# Side-chain replacements in a minibinder against a Turicibacter LpdD-like protein

The target was an LpdD-like chaperone-like domain-containing protein from Turicibacter, possibly a single domain of it: MMQLSKLFHQHTISVKIQEIGNDLNICIFGGDEPHIGAVALGIPITLPHDPLTQTSSVSLMTVPGHKEDEFALRVARQLAKQLNKVIVVSCGIHIQDIKKEEIFQLSELLDDIINELLSVLA

The starting design was a 67-residue minibinder: VNFNFLFQKEGTVKVQIVTKDGDTYDFFYPSGPDRMPQGYLYDYKNKKLYKDKEAYKKFKEAKKRAR

This is the structural model for those sequences.
Amino acid sequence: MMQLSKLFHQHTISVKIQEIGNDLNICIFGGDEPHIGAVALGIPITLPHDPLTQTSSVSLMTVPGHKEDEFALRVARQLAKQLNKVIVVSCGIHIQDIKKEEIFQLSELLDDIINELLSVLA
Amino acid sequence: VNFNFLFQKEGTVKVQIVTKDGDTYDFFYPSGPDRMPQGYLYDYKNKKLYKDKEAYKKFKEAKKRAR
């Protein structure tokens, strides 16, 4: 089992990775009162008309009133595509009174986390 | 000793590995494209800290044992 963490201001954003055979079950959590807001399933796909192009199909389930859906979607899409694995992502990040600029900064941190995950899991 | 103080700098990545045998390692390294092989790995079983090149070597070994 592996867990990766990075700081976002006074908060820790963590990713726990569990292997299920060749596939990955991933939990992203952090903030002051974390709870699951979204779940995404990423499936790698090779396009039939362009076998050199690998992409992914993503299914998303959301809890109403939460914004983790974009984060879960992005992680599942990129990891499934780049690792050629089935990826499940549960995401629960809650930061009370988060501002619009901070949402953008958190989105940038998640891009950094994706890159570190790809490096560690390769 | 609490090595979480190493994680208090933004830009530091913390990776924890628990092997199949139940051994735990914390690996701390700076993220970024121009980093030297800098990092710290703490072995909780033996209470031993590895630095830089030795930390990366131990991290690779721990990853194999976690599979």

The site comprised the target's N-terminal strand, the adjoining His9 and Thr12, and a helix bearing Glu116 and Val120. The binder's first strand paired with the target's, binder Lys14, Gln16 and Val18 making backbone hydrogen bonds to target Ser5, Gln3 and Met1. Binder Tyr29, Phe59 and Lys63 met the helix.

All structures and outcomes here were computed, and none was measured in a laboratory. Each mutant was made from, and compared with, the best design so far, called the incumbent.

1. V13S+Q16L+Y29L was predicted to bind worse than the starting design. No reliable pose emerged. Binder Val13 had packed against target Leu4, Lys6 and Glu116, and Tyr29 had hydrogen-bonded to Glu116. Serine offers less packing surface and leucine has no hydroxyl, but the individual effects could not be separated.

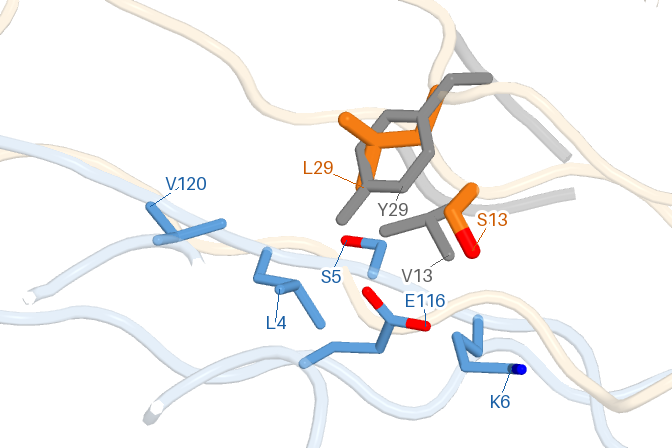
V13S and Y29L laid onto the earlier pose near target Leu4, Lys6 and Glu116, with old side chains gray, new ones orange and target residues blue. Here and below, any dashes link polar atoms that lie close in one sampled model; the text goes by what most predictions agree on, which may be fewer bonds.

2. F7W+Y29Q+R67Q scored far below the incumbent. Its placement was uncertain. Binder Phe7 had rested on target Ser5, Lys6, Leu7 and Thr12, whereas Arg67 only grazed the target. A bulkier ring at position 7 or the missing ring at 29 may have been responsible.

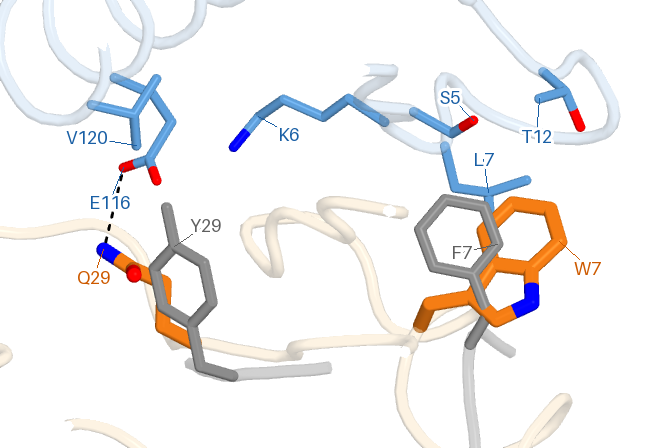
F7W and Y29Q with target Ser5, Leu7, Thr12 and Glu116.

3. E10T alone was expected to hurt binding. Glu10, in a binder loop, had hydrogen-bonded to the backbone of target His9, and the mutant had no dependable pose. Threonine may be too short to reach that backbone.

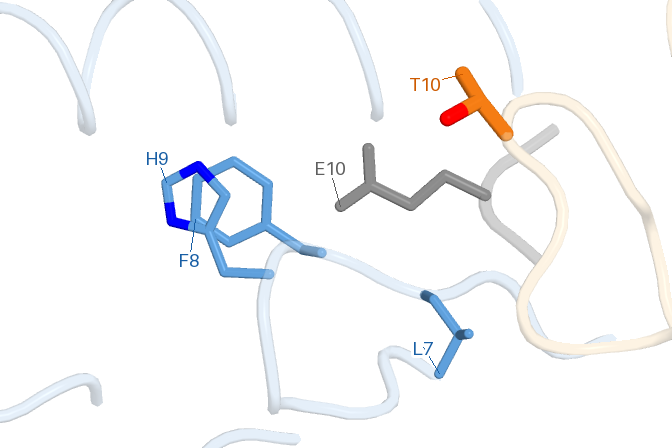
E10T beside target Leu7, Phe8 and His9.

4. I17L+S31A+R35K scored level with the incumbent and was not kept. Binder Leu17 packed on target Met2 as isoleucine had. Ala31 gave up the serine's hydrogen bond to target Lys6 but packed on Glu116, while position 35 remained peripheral. These exchanges were either minor or offset one another.

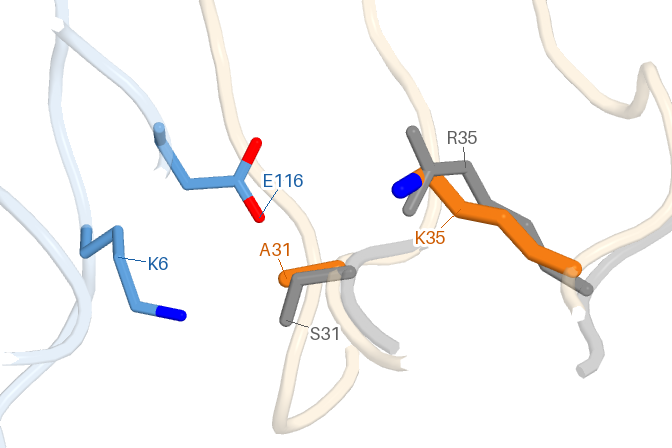
S31A and R35K near target Lys6 and Glu116.

5. V13K+Q16K+A66S was predicted to destabilize the complex severely. The binder could not be placed with confidence. Lysine at 13 would put a long, charged chain where valine had packed beside the target's Leu4 and Lys6, a plausible but unisolated cause. Binder Ala66 had hardly reached target Met1.

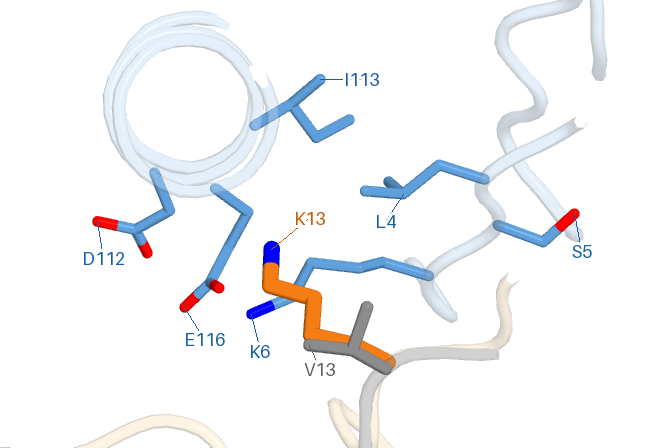
V13K laid onto the earlier pose among target Leu4, Lys6 and Glu116.

6. With Y29I, the design was predicted to bind far worse. This replacement in the binder's second strand was enough to leave the pose unresolved. Tyrosine had both packed against target Glu116 and hydrogen-bonded to it. Since leucine and glutamine had also appeared in poorer mutants, the position probably needed ring and hydroxyl together.

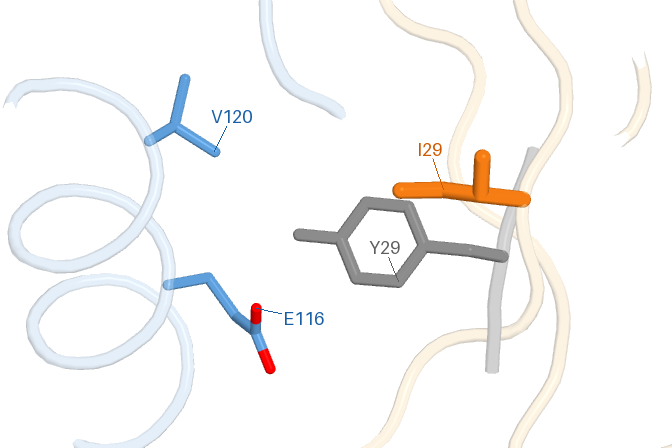
Y29I laid onto the earlier pose near target Glu116 and Val120.

7. V15I scored far above the starting design and became the incumbent. Binder Ile15 kept the valine's packing on target Met2 and Leu4 and also reached Val120. The extra carbon probably filled hydrophobic space between the target's strand and helix. Elsewhere, binder Glu10 gained packing on target Leu7, and Ser31 a hydrogen bond to Glu116.

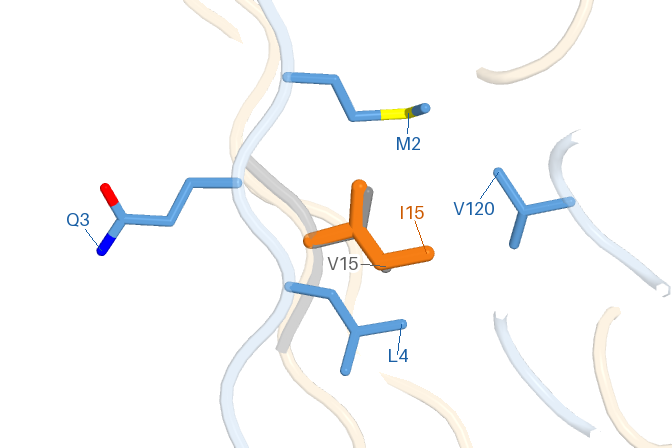
V15I with target Met2, Leu4 and Val120.

8. V18L was predicted to bind worse than the new incumbent. The backbone hydrogen bond to target Met1 persisted. Binder Arg35 gained a salt bridge to target Glu116, but Ser31 and the Gly32 backbone lost their hydrogen bonds to it. The local contacts did not explain these distant changes.

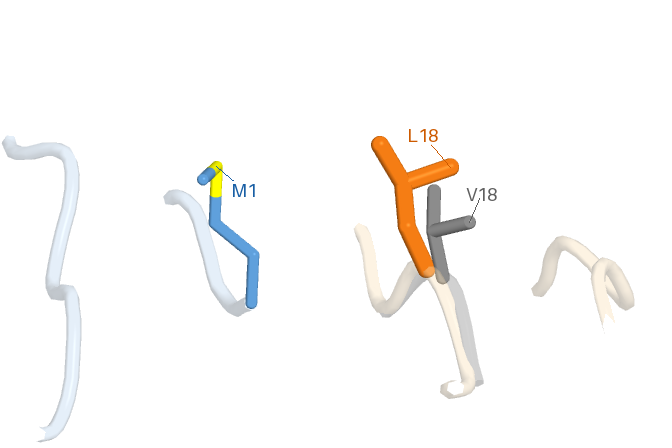
V18L beside target Met1.

9. V13I+Y29H+R67K was expected to hurt binding greatly. No trustworthy pose was obtained. Histidine kept a ring at binder position 29 but may have been too short to engage target Glu116 as tyrosine had. Isoleucine also added bulk near target Leu4 and Lys6, and the replaced Arg67 had packed on target Glu19, so the cause remained open.

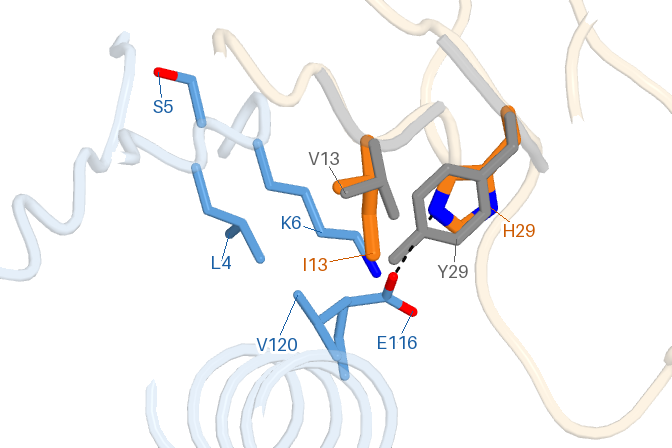
V13I and Y29H with target Leu4, Lys6 and Glu116.

10. Q16T scored below the incumbent. Threonine generally suits strands, and backbone pairing with target Gln3 held, yet binder Ser31 and Gly32 again lost their hydrogen bonds to target Glu116. A small shift of the binder may have been involved.

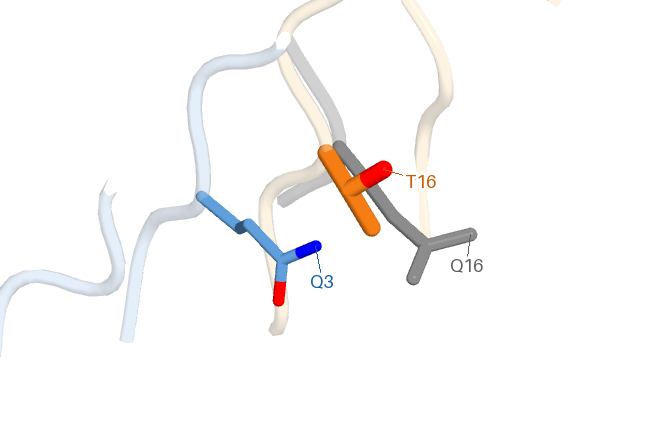
Q16T opposite target Gln3.

11. V18I was predicted to destabilize the complex. As with leucine, the backbone bond to target Met1 survived while binder Ser31 lost its bond to Glu116. Enlarging this side chain added no packing against the target.

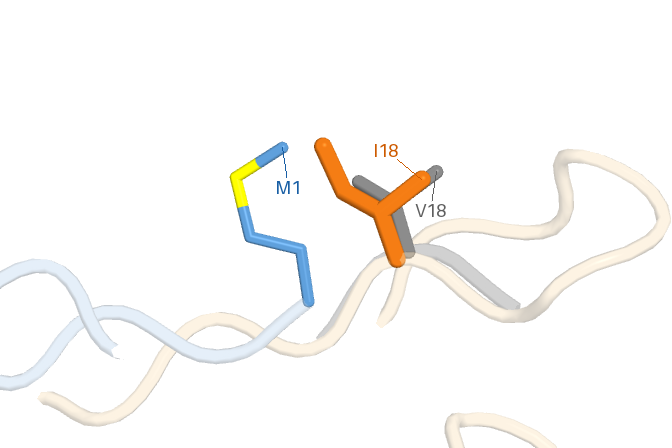
V18I beside target Met1.

12. F7D+Q8Y+V13R was predicted to bind far worse. The binding position was left in doubt. Aspartate removed the binder ring that had covered target Ser5 to Leu7, and arginine brought positive charge close to target Lys6. Either could have outweighed any contribution from tyrosine at 8, where glutamine had only brushed target Leu7.

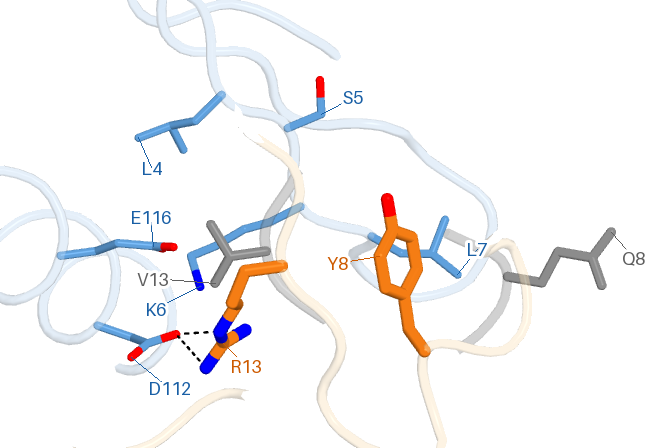
V13R and Q8Y with target Leu4, Lys6, Leu7 and Glu116.

13. Q8F+V13T+V18L scored far above the incumbent and replaced it, with Ile15 retained. Binder Phe8 packed on target Ser5, Lys6, Leu7 and Thr12, displacing Phe7 from most of that patch. Thr13, similar in shape to valine, still packed on target Leu4 and Lys6 and added hydrogen bonds to Lys6 and Glu116. Leu18 kept the backbone bond to Met1. Because V18L alone had scored lower, the gain probably came from position 8, position 13 or both.

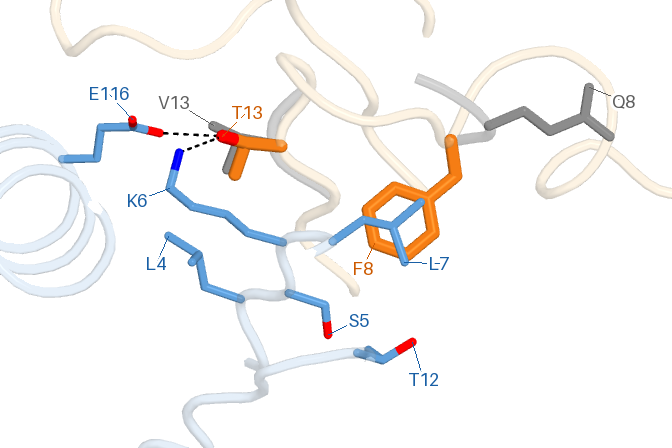
V13T and Q8F with target Leu4, Lys6, Leu7, Thr12 and Glu116.

14. K14Y was predicted to destabilize the complex greatly. Binder Tyr14 kept the backbone bond to target Ser5 and added packing on it, and Thr13 gained packing on Glu116. However, binder Glu10 lost its packing on target Leu7, Tyr29 its packing on Glu116, and Gly32 its bond to Glu116. The ring may have been accommodated at the expense of the wider fit.

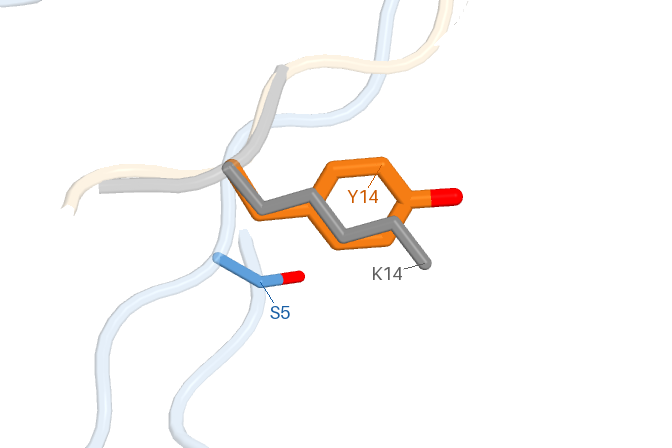
K14Y beside target Ser5.

15. For I15V+M36R+R67M, much worse binding was predicted. Binder Val15 touched target Leu4 but no longer Met2, and Arg36 lost the methionine's packing on target Val120. Binder Tyr29 and Gly32 also lost contacts with Glu116. Gains elsewhere, including Met67 on target Glu19, did not compensate. The reversal at 15 agreed with mutant 7, although the charge at 36 may also have mattered.

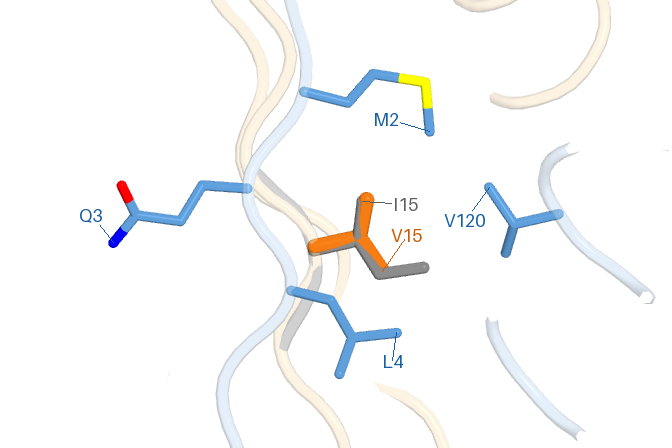
I15V with target Met2, Leu4 and Val120.

16. F8Y+T13V+M36K scored far below the incumbent. Binder Tyr8 added hydrogen bonds to target Ser5 and Lys6 but lost contact with Thr12. Val13 packed well but could not reproduce the threonine's bonds to target Lys6 and Glu116. Lys36, like arginine, made no lasting contact, suggesting that target Val120 favored a nonpolar partner.

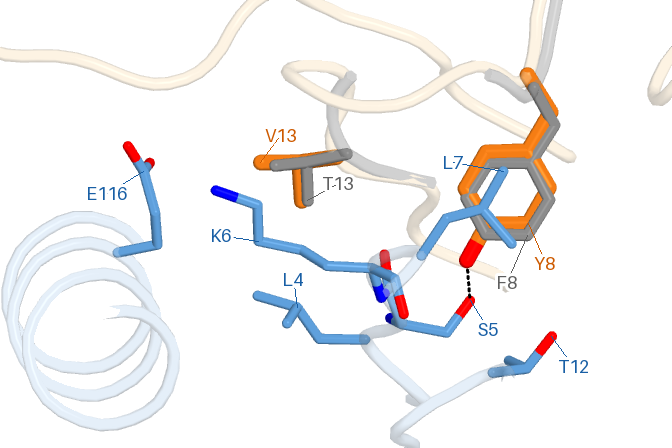
F8Y and T13V with target Ser5, Lys6, Thr12 and Glu116.

17. F8W+I15F+G32A was expected to hurt binding substantially. Binder Trp8 covered the same patch as phenylalanine, and Phe15 reached target Val120 as well as Met2 and Leu4. However, Ala32 lost the glycine's backbone bond to target Glu116, and binder Met36 left Val120. Crowding by the larger rings or an altered loop could each account for this.

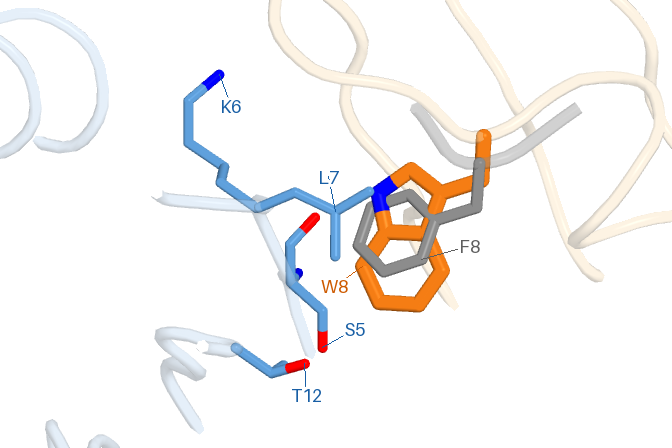
F8W with target Ser5, Lys6, Leu7 and Thr12.

The best design was mutant 13, carrying Q8F+V13T+V15I+V18L. It had a confidently modelled interface and was predicted to bind far better than the start: VNFNFLFFKEGTTKIQILTKDGDTYDFFYPSGPDRMPQGYLYDYKNKKLYKDKEAYKKFKEAKKRAR

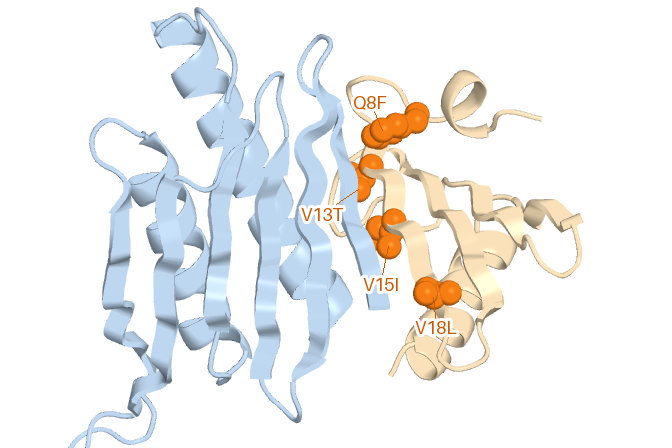
The final complex, with the target pale blue, the binder pale orange and side chains that differ from the start as orange spheres.

Overall, the predictions favored a binder strand paired through positions 14, 16 and 18 with target Ser5, Gln3 and Met1. Lysine at 14 and glutamine at 16 were preferred to the alternatives tried, and enlarging 18 alone did not help. Isoleucine at 15, against target Met2 and Leu4, was the only gain isolated. Phenylalanine at 8 over target Ser5 to Leu7 and Thr12, and a small hydroxyl-bearing threonine at 13 between target Lys6 and Glu116, were favored in combination.

Target Glu116 was best served by binder Tyr29 and the Gly32 backbone, Val120 by nonpolar Met36 and Phe59 together with Lys63, and His9 by the long polar chain of Glu10. The predictions argued against replacing Tyr29, shortening Glu10 or putting tyrosine at 14. Less directly, they also disfavored positive charges at 13 or 36 and larger rings at 8 or 15. An added local contact was no guide to improvement when contacts with Glu116 or Val120 were lost elsewhere.